# Tuning a nanobody against an anti-sigma F factor antagonist

Target, the anti-sigma F factor antagonist from Bacillota: MEIELKLVRKNLIVRLKGELDHHTASCFREEVEREFEKEIAQNLVLNLGELTFMDSSGLGVILGRYRRITEKGGKVVVTNMQPQVERLYSLSGLQKIIPHYRREEEALRNL

Starting nanobody: QVQLQESGGGLVQAGGSLRLSCAASGNISRFDIMGWYRQAPGKEREFVAAIMGGSPLDYADSVKGRFTISRDNAKNTVYLQMNSLKPEDTAVYYCASITDDYWGQGTQVTVSS

Structure prediction before any mutation:
Amino acid sequence: MEIELKLVRKNLIVRLKGELDHHTASCFREEVEREFEKEIAQNLVLNLGELTFMDSSGLGVILGRYRRITEKGGKVVVTNMQPQVERLYSLSGLQKIIPHYRREEEALRNL
Amino acid sequence: QVQLQESGGGLVQAGGSLRLSCAASGNISRFDIMGWYRQAPGKEREFVAAIMGGSPLDYADSVKGRFTISRDNAKNTVYLQMNSLKPEDTAVYYCASITDDYWGQGTQVTVSS
Repeated sequence: MEIELKLVRKNLIVRLKGELDHHTASCFREEVEREFEKEIAQNLVLNLGELTFMDSSGLGVILGRYRRITEKGGKVVVTNMQPQVERLYSLSGLQKIIPHYRREEEALRNL
Repeated sequence: QVQLQESGGGLVQAGGSLRLSCAASGNISRFDIMGWYRQAPGKEREFVAAIMGGSPLDYADSVKGRFTISRDNAKNTVYLQMNSLKPEDTAVYYCASITDDYWGQGTQVTVSS
């Protein structure tokens, strides 16, 4: 799994490539936690445009980031999901608390 | 139209174990994210664990390695196995449908030193 991080004002944009699963979830968690420890980022924009696979471990780590960020008053949004990833996301109902958008620009307008 | 009922709370000595149960009735899917929260006196309610279907999704750092969430989809029941209990685990434990914001009435867990 490859992770790209970009800070735009108070929005941490995280772009994932590959798979978010049992083997990769801790790497994602650690990278996001490290950035939020700097106390600049408030919101998370999670771009899954190049993520080809996600399982329940991926959902769990996203939920975990959501809990920590919202406890401090921040917001989490997801963007660019491929159909197979979106299907799992929607089945879980996670979109009811973490909205998703087609593109990063649309997501940023809603933060 | 969803009802959640917790059971299994009680008084236990530090180092002991308890198993909480949450019976769910109504329109709950096995894909709904279910979880446990707890609230100690004078504190805000805090997250404990979450599960989807039979797959645990997340645990609070304070309970990792000691608590295990599980689910019996046939009985529509969520469990929380709590081992190596500490006095700071004392709280009212609530079962919840996390994504739909349904809550049970809570069950008291008291851990004595």

The site is mostly helical. One stretch of the target supplies Ser56, Leu59, Gly60, Leu63, Gly64, Arg67 and Arg68; another supplies Leu88, Leu91, Ser92, Leu94, Lys96, Ile97 and the loop residue Gly93. Numbering is sequential along each chain, including the nanobody.

All structures and binding changes here come from computer prediction, not laboratory measurement. Each mutant is built on the best design so far, initially the starting nanobody, and compared with it. Mutations carry forward only where stated.

## 1. A50L and S55A

Q: What happens when CDR2 takes A50L and S55A?

A: The modelled interface deteriorates. Ala50 only grazes the target's Leu63, as Ser55 does its Ser56, and the mutant cannot be placed confidently. Leucine may crowd the site, or the serine hydroxyl may be missed.

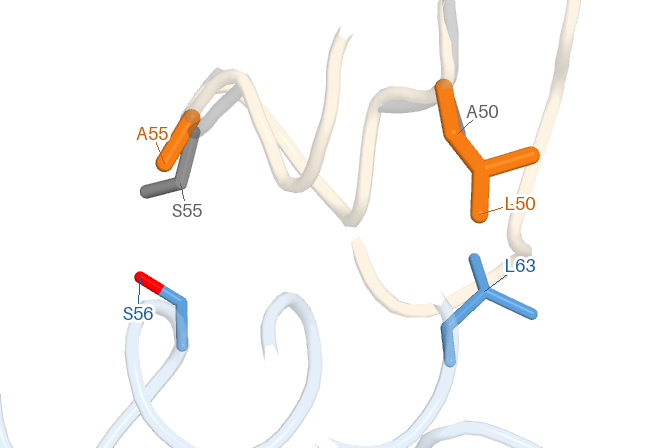
A50L and S55A laid onto the earlier pose near Ser56 and Leu63, with old side chains gray, new ones orange and target residues blue. The close-ups each come from a single predicted structure, whose polar contacts are dashed; some don't hold up in repeat predictions, and the text doesn't count them.

## 2. L57I

Q: Can isoleucine replace leucine in CDR2, through L57I?

A: The swap brings a predicted loss. Leu57 rests against the target's Ser56 and Gly60, whereas the mutant has no dependable pose. These side chains are isomers, so shape probably matters: isoleucine branches closer to the backbone and may fit this flat patch poorly.

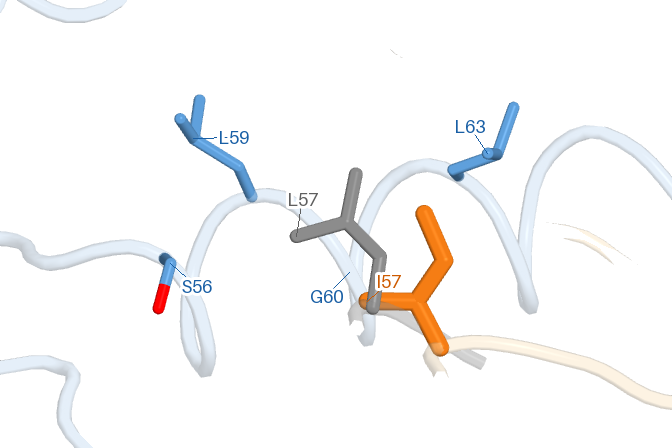
L57I beside target Ser56, Leu59, Gly60 and Leu63.

## 3. I33H and L57T

Q: How do I33H in CDR1 and L57T in CDR2 fare?

A: Together they give a predicted loss. Ile33 lightly touches the target's Leu63, Ser92 and Leu94, while Leu57 covers its Ser56 and Gly60. The new pose is uncertain, but both replacements are more polar and may suit this largely nonpolar surface less well.

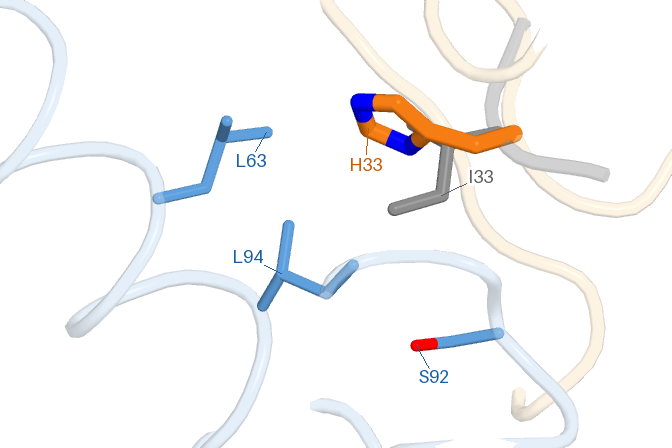
I33H laid onto the earlier pose, with target Leu63, Ser92 and Leu94.

## 4. I33T

Q: What does I33T do alone?

A: The modelled interface deteriorates sharply, and no reliable pose emerges. Threonine keeps isoleucine's branching but is smaller and carries a hydroxyl. Ile33's nonpolar bulk may matter more than its faint contacts with the target's Leu63, Ser92 and Leu94 suggest.

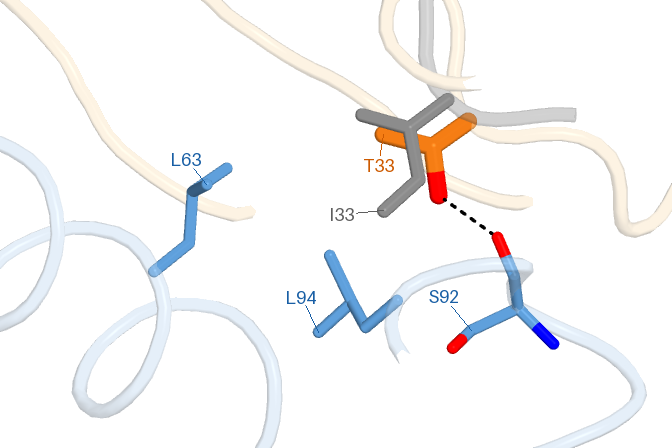
I33T beside target Leu63, Ser92 and Leu94.

## 5. Y59P and D100S

Q: What follows from Y59P in CDR2 with D100S in CDR3?

A: A large predicted loss follows, leaving the binding geometry unresolved. Tyr59 brushes the target's Arg67, and Asp100 forms a salt bridge with its Lys96. Serine cannot keep that bridge, but proline may also distort the backbone, so the blame cannot be assigned.

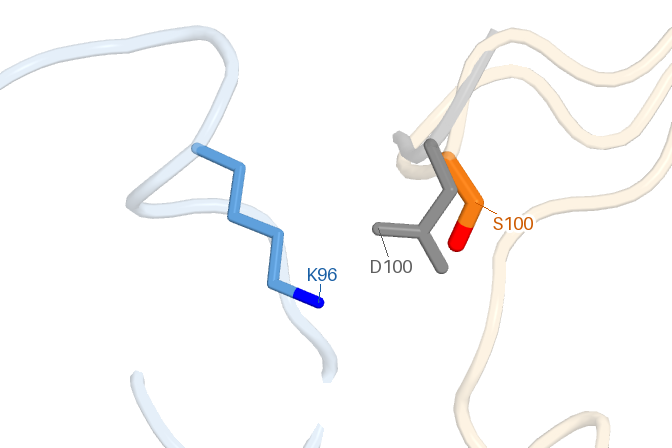
D100S beside target Lys96.

## 6. D100Q

Q: How does the design respond to D100Q?

A: The modelled interface improves, and this becomes the best design so far. Asp100's salt bridge to the target's Lys96 gives way to a glancing touch from neutral Gln100. Meanwhile, Ile33 settles against the target's Ser92, and Thr99 hydrogen-bonds to that serine's backbone. Closer seating may outweigh the lost charge pair.

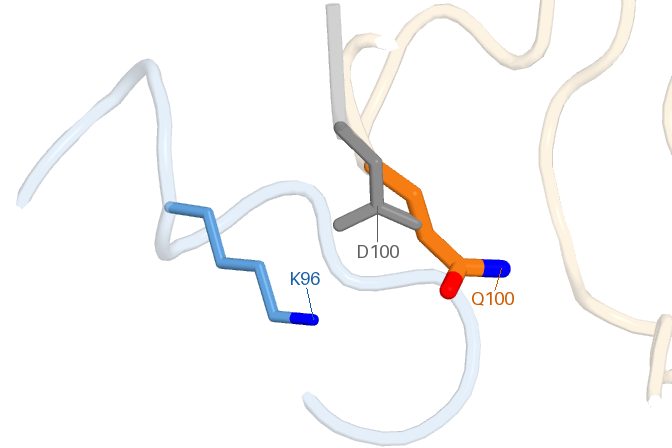
D100Q beside target Lys96.

## 7. D58E and T99A

Q: What comes of adding D58E in CDR2 and T99A in CDR3?

A: The pair yields a predicted gain, and both carry forward. Glu58 retains the salt bridge to the target's Arg67 and, being longer, also lies against its Gly64. Ala99 trades threonine's contacts with the target's Ser92, Gly93 and Leu94 for packing against Lys96.

Elsewhere, Ile33 gains a backbone-to-backbone hydrogen bond with the target's Ser92, Ile98 meets its Leu63, and Asp101 pairs with its Lys96. Neither mutation can be credited alone.

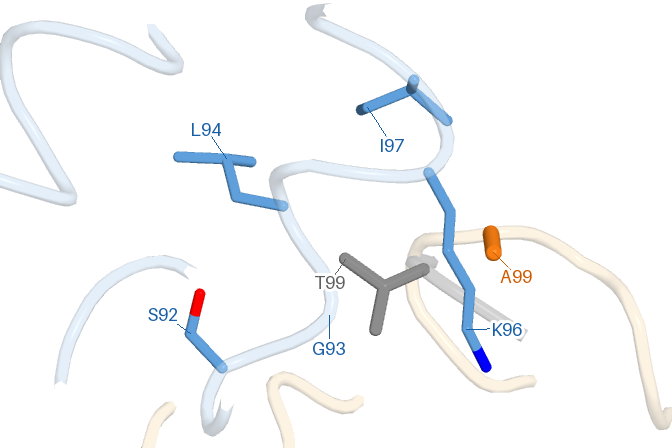
T99A with target Ser92, Gly93, Leu94, Lys96 and Ile97.

## 8. F31V and E58D

Q: What if F31V in CDR1 accompanies the reversal E58D?

A: The predicted loss is large. Phe31 now spans the target's Leu88 and Leu91, but valine reaches only Leu91. Asp58 keeps the bridge to the target's Arg67 yet leaves Gly64. The Ile98 packing and Asp101 salt bridge also vanish, although Ala99 gains the target's Gly93. Both shorter side chains may lack reach.

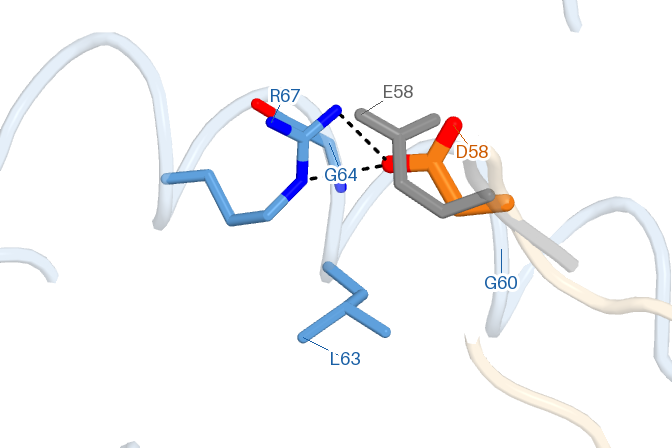
E58D with target Gly60, Leu63, Gly64 and Arg67.

## 9. L57F and E58D

Q: And if E58D comes with neighbouring L57F?

A: The modelled interface deteriorates greatly, with no trustworthy placement. Leu57 and Glu58 lie over the target's Gly60 and Gly64, where the absence of side chains allows a close approach. A bulky ring might obstruct that approach, and aspartate might cover less surface.

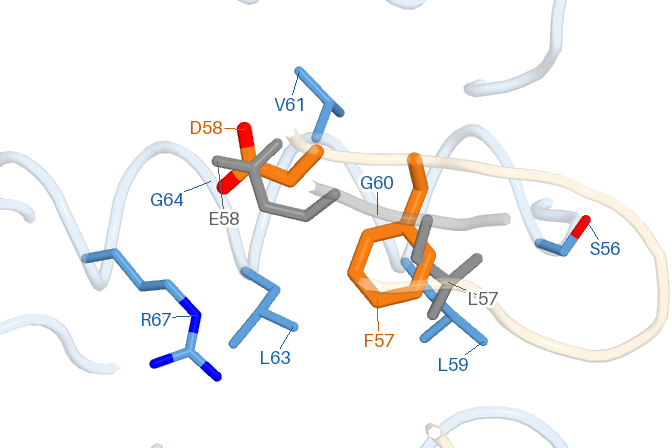
L57F and E58D along target Ser56, Leu59, Gly60, Val61, Leu63, Gly64 and Arg67.

## 10. F31L and Y59H

Q: How do F31L in CDR1 and Y59H in CDR2 perform?

A: They produce a steep predicted loss and an uncertain pose. Leucine stays hydrophobic but lacks the broad ring that Phe31 lays against the target's Leu88 and Leu91. Tyr59 only skims the target's Arg67, though replacing it could contribute too.

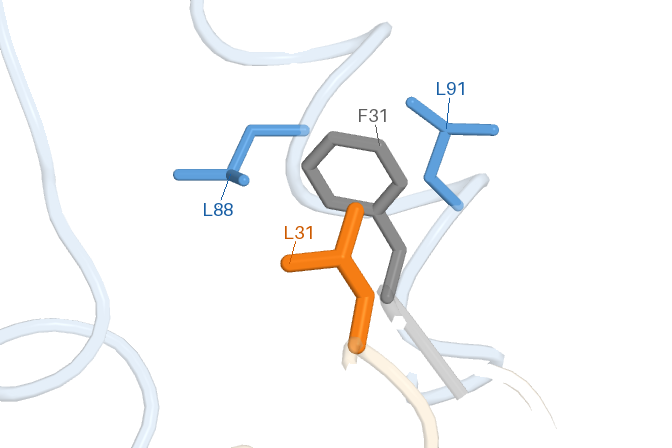
F31L beside target Leu88 and Leu91.

## 11. M52I and S55T

Q: What is the effect of M52I and S55T in CDR2?

A: The modelled interface deteriorates markedly. Met52 nestles against the target's Ser56 and Leu59, and Ser55 now hydrogen-bonds to that same serine. The mutant's contacts cannot be read confidently. Both replacements branch next to the backbone, which may hinder the fit.

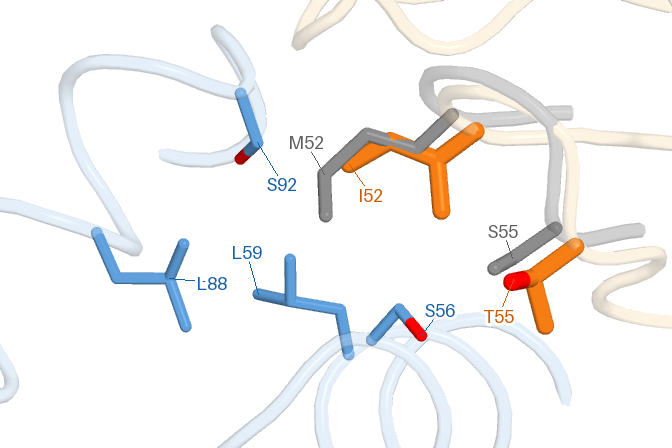
M52I and S55T with target Ser56, Leu59, Leu88 and Ser92.

## 12. D32P and I98T

Q: Where do D32P in CDR1 and I98T in CDR3 lead?

A: They lead to a large predicted loss, without a settled pose. Asp32 sits at the fringe of the target's Leu91 and Ser92, while Ile98 presses on its Leu63. Proline could reshape the loop beside Ile33's backbone hydrogen bond, and threonine offers less hydrophobic surface.

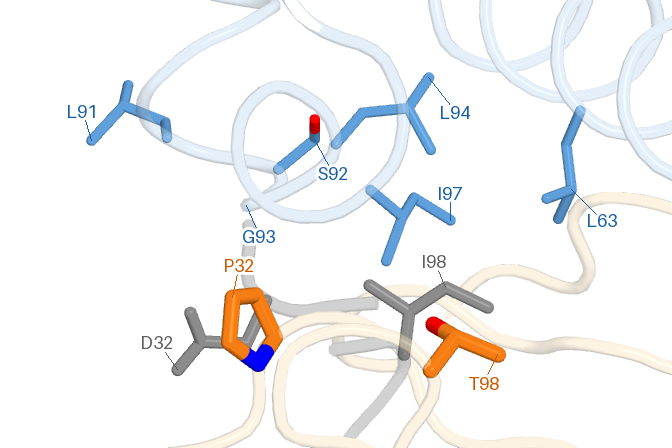
I98T and D32P with target Leu63, Leu91, Ser92, Gly93, Leu94 and Ile97.

## 13. F31D and I33L

Q: How does CDR1 handle F31D with I33L?

A: The modelled interface deteriorates severely, and the nanobody's position becomes unclear. Aspartate would put a charge where Phe31 meets the target's Leu88 and Leu91, usually a costly exchange. Leucine may also disturb Ile33's fit against the target's Ser92 and Leu94.

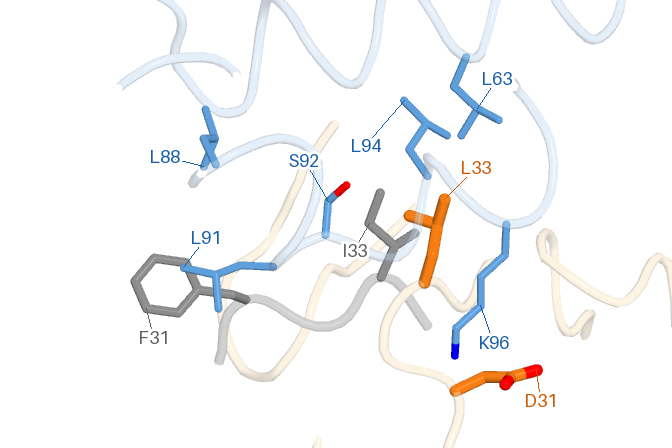
I33L and F31D with target Leu63, Leu88, Leu91, Ser92, Leu94 and Lys96.

## 14. Q100N

Q: What does shortening a CDR3 amide with Q100N do?

A: It causes a predicted loss. Gln100 now has no consistent target contact, whereas Asn100 hydrogen-bonds to the target's Lys96. However, Ile33's backbone bond and Ile98's packing on the target's Leu63 disappear, and Ala99 shifts from the target's Lys96 to Gly93. As with aspartate, engaging the lysine from here may compromise the wider fit.

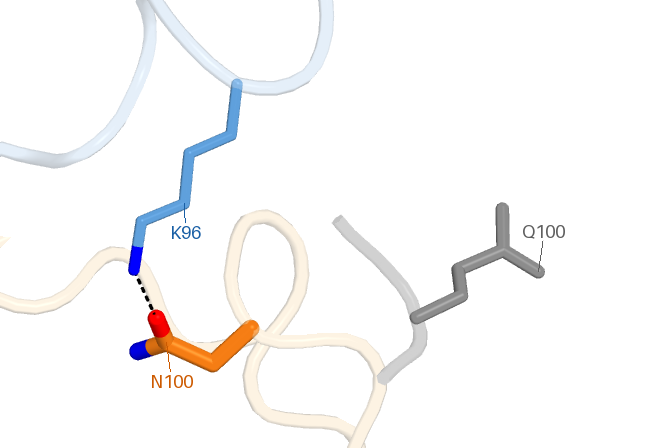
Q100N near target Lys96, with the old binder laid onto the new pose.

## 15. F31Y and L57F

Q: What about two aromatic substitutions, F31Y and L57F?

A: A heavy predicted loss results, with no convincing pose. Tyrosine keeps Phe31's ring but adds a hydroxyl near the target's Leu88 and Leu91. Phenylalanine may be too bulky for Leu57's place over the target's Ser56 and Gly60. Either could be responsible.

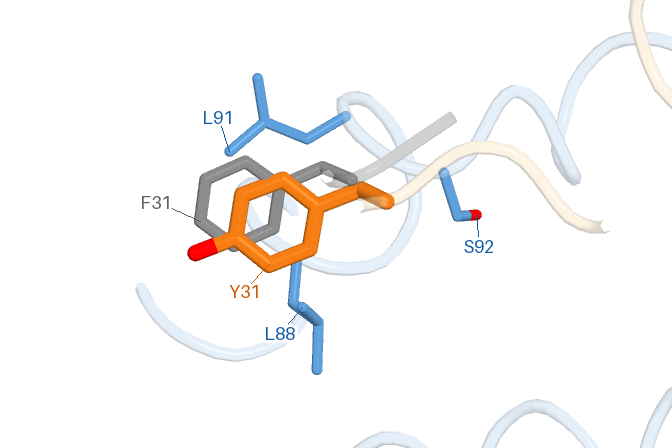
F31Y with target Leu88, Leu91 and Ser92.

## 16. A99K

Q: What changes with A99K in CDR3?

A: The modelled interface deteriorates substantially. Lys99 keeps alanine's contact with the target's Lys96 and adds Gly93, while Ile98 reaches the target's Ile97. Asp101 loses its salt bridge, however. Placing a positive charge beside the target's lysine plausibly costs more than the extra packing returns.

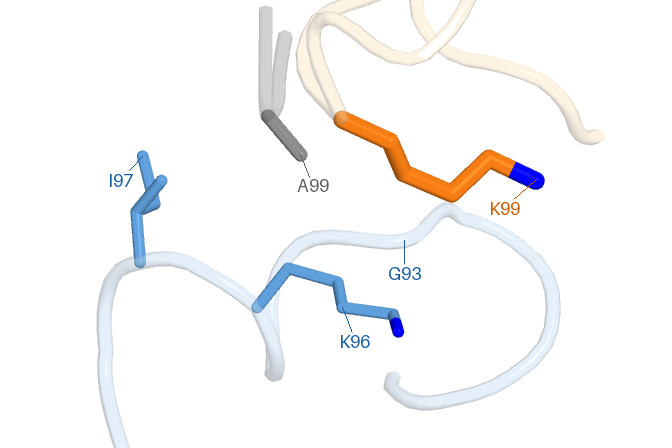
A99K with target Gly93, Lys96 and Ile97.

## 17. D32L and A99T

Q: What happens with D32L in CDR1 and A99T in CDR3?

A: The modelled interface improves greatly, making this the best design so far. Leu32 keeps aspartate's light contact with the target's Leu91 and Ser92 and extends it to Gly93. Thr99 packs against the target's Gly93 as well as Lys96, and Ile98 gains its Gly93 and Ile97. Phe31 leaves the target's Leu88, and Asp101's salt bridge goes.

The CDR3 changes resemble those with Lys99, without the added positive charge. Removing Asp32's charge near a hydrophobic patch may also help, but the two contributions cannot be separated.

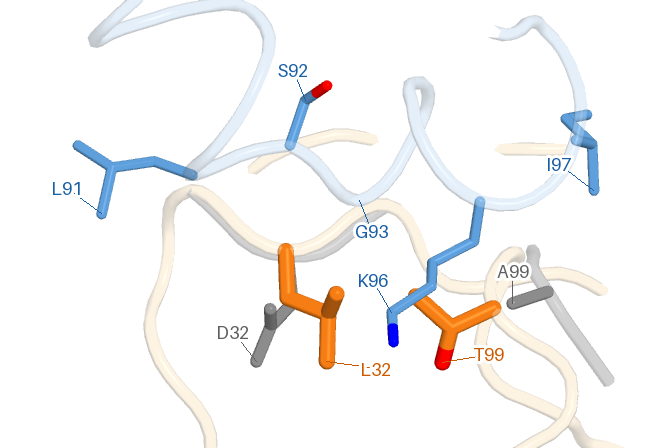
A99T and D32L with target Leu91, Ser92, Gly93, Lys96 and Ile97.

## 18. L32G and Y59L

Q: How does the design take L32G with Y59L?

A: It suffers a large predicted loss. Gly32 no longer reaches the target's Gly93, and binder position 59 loses its faint touch on the target's Arg67. Met52 moves from the target's Ser56 to Ser92, and Ile33's backbone bond breaks, perhaps because glycine loosens CDR1. Easing the like-charge proximity of binder Lys64 and target Arg68 does not compensate.

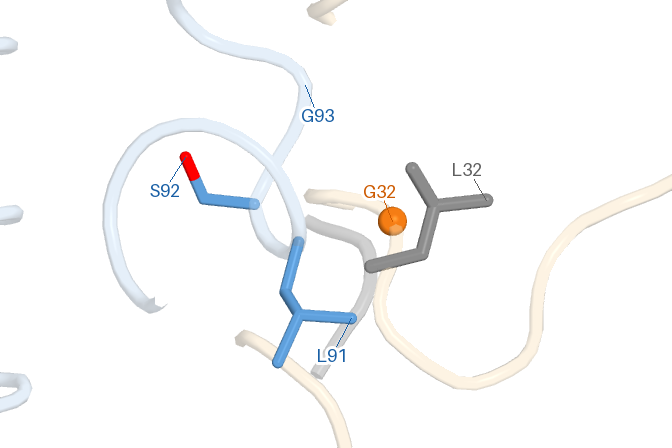
L32G with target Leu91, Ser92 and Gly93.

## 19. I33T and I98V

Q: What results from trimming two isoleucines with I33T and I98V?

A: The modelled interface deteriorates steeply. Thr33 keeps the backbone bond to the target's Ser92 but swaps packing for another hydrogen bond. Ile98's hold on the target's Gly93 and Ile97 dwindles to valine's light touches on Leu63, Leu94 and Ile97. Met52 again drifts from the target's Ser56 to Ser92, and Asp101 regains its salt bridge. The added polar bonds apparently cannot replace the lost packing.

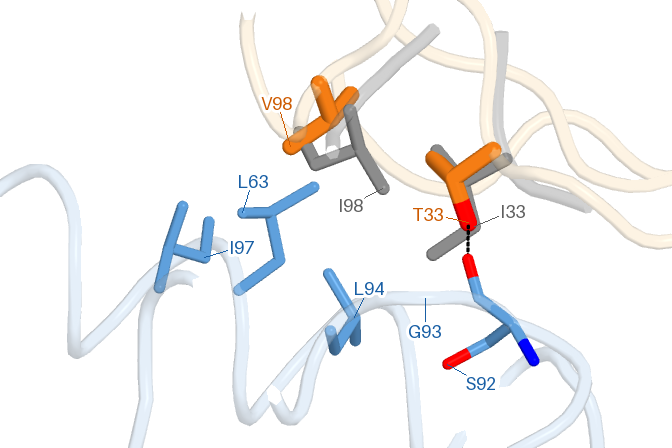
I98V and I33T with target Leu63, Ser92, Gly93, Leu94 and Ile97.

## What this target wants

The best design overall is mutant 17, which differs from the start by D32L, D58E and D100Q, with threonine restored at position 99. Its interface is confidently modelled and represents a large predicted gain over the start.

Final sequence: QVQLQESGGGLVQAGGSLRLSCAASGNISRFLIMGWYRQAPGKEREFVAAIMGGSPLEYADSVKGRFTISRDNAKNTVYLQMNSLKPEDTAVYYCASITQDYWGQGTQVTVSS

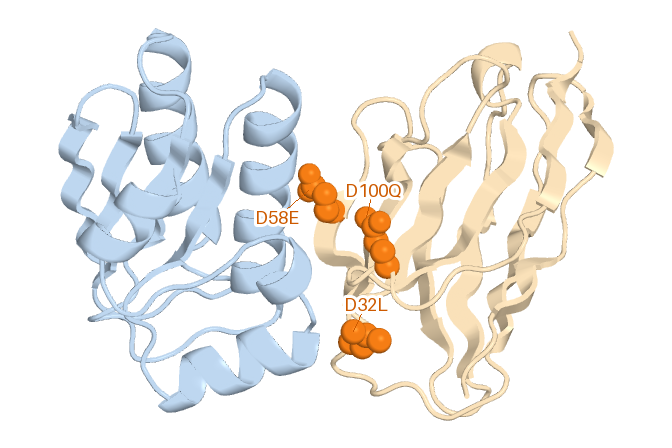
The final complex, with the target pale blue, the binder pale orange and side chains that differ from the start as orange spheres.

The predictions favor well-fitted hydrophobic side chains: Phe31 on the target's Leu91, Ile33 against its Ser92 with a backbone hydrogen bond, Met52 on its Ser56 and Leu59, Leu57 over its Ser56 and Gly60, and Ile98 on its Gly93 and Ile97.

The target's arginines take acidic partners. Glu58 pairs with Arg67 while covering the target's Leu63 and Gly64. In the framework, which no mutant alters, Asp61 pairs with Arg68 and Phe47 leans on Arg67. Near the target's Gly93 and Lys96, the predictions favor neutral residues: Leu32, a compact Thr99, and Gln100 rather than a direct partner for the lysine.

The clearest things to avoid, judging by single mutations, are threonine at 33, isoleucine at 57, lysine at 99, and aspartate or asparagine at 100. Paired mutations argue more tentatively against replacing Phe31, Met52 or Tyr59, shrinking Glu58 or Ile98, and putting proline or glycine at 32. Overall, the predictions favor close packing over an extra hydrogen bond or salt bridge gained at its expense.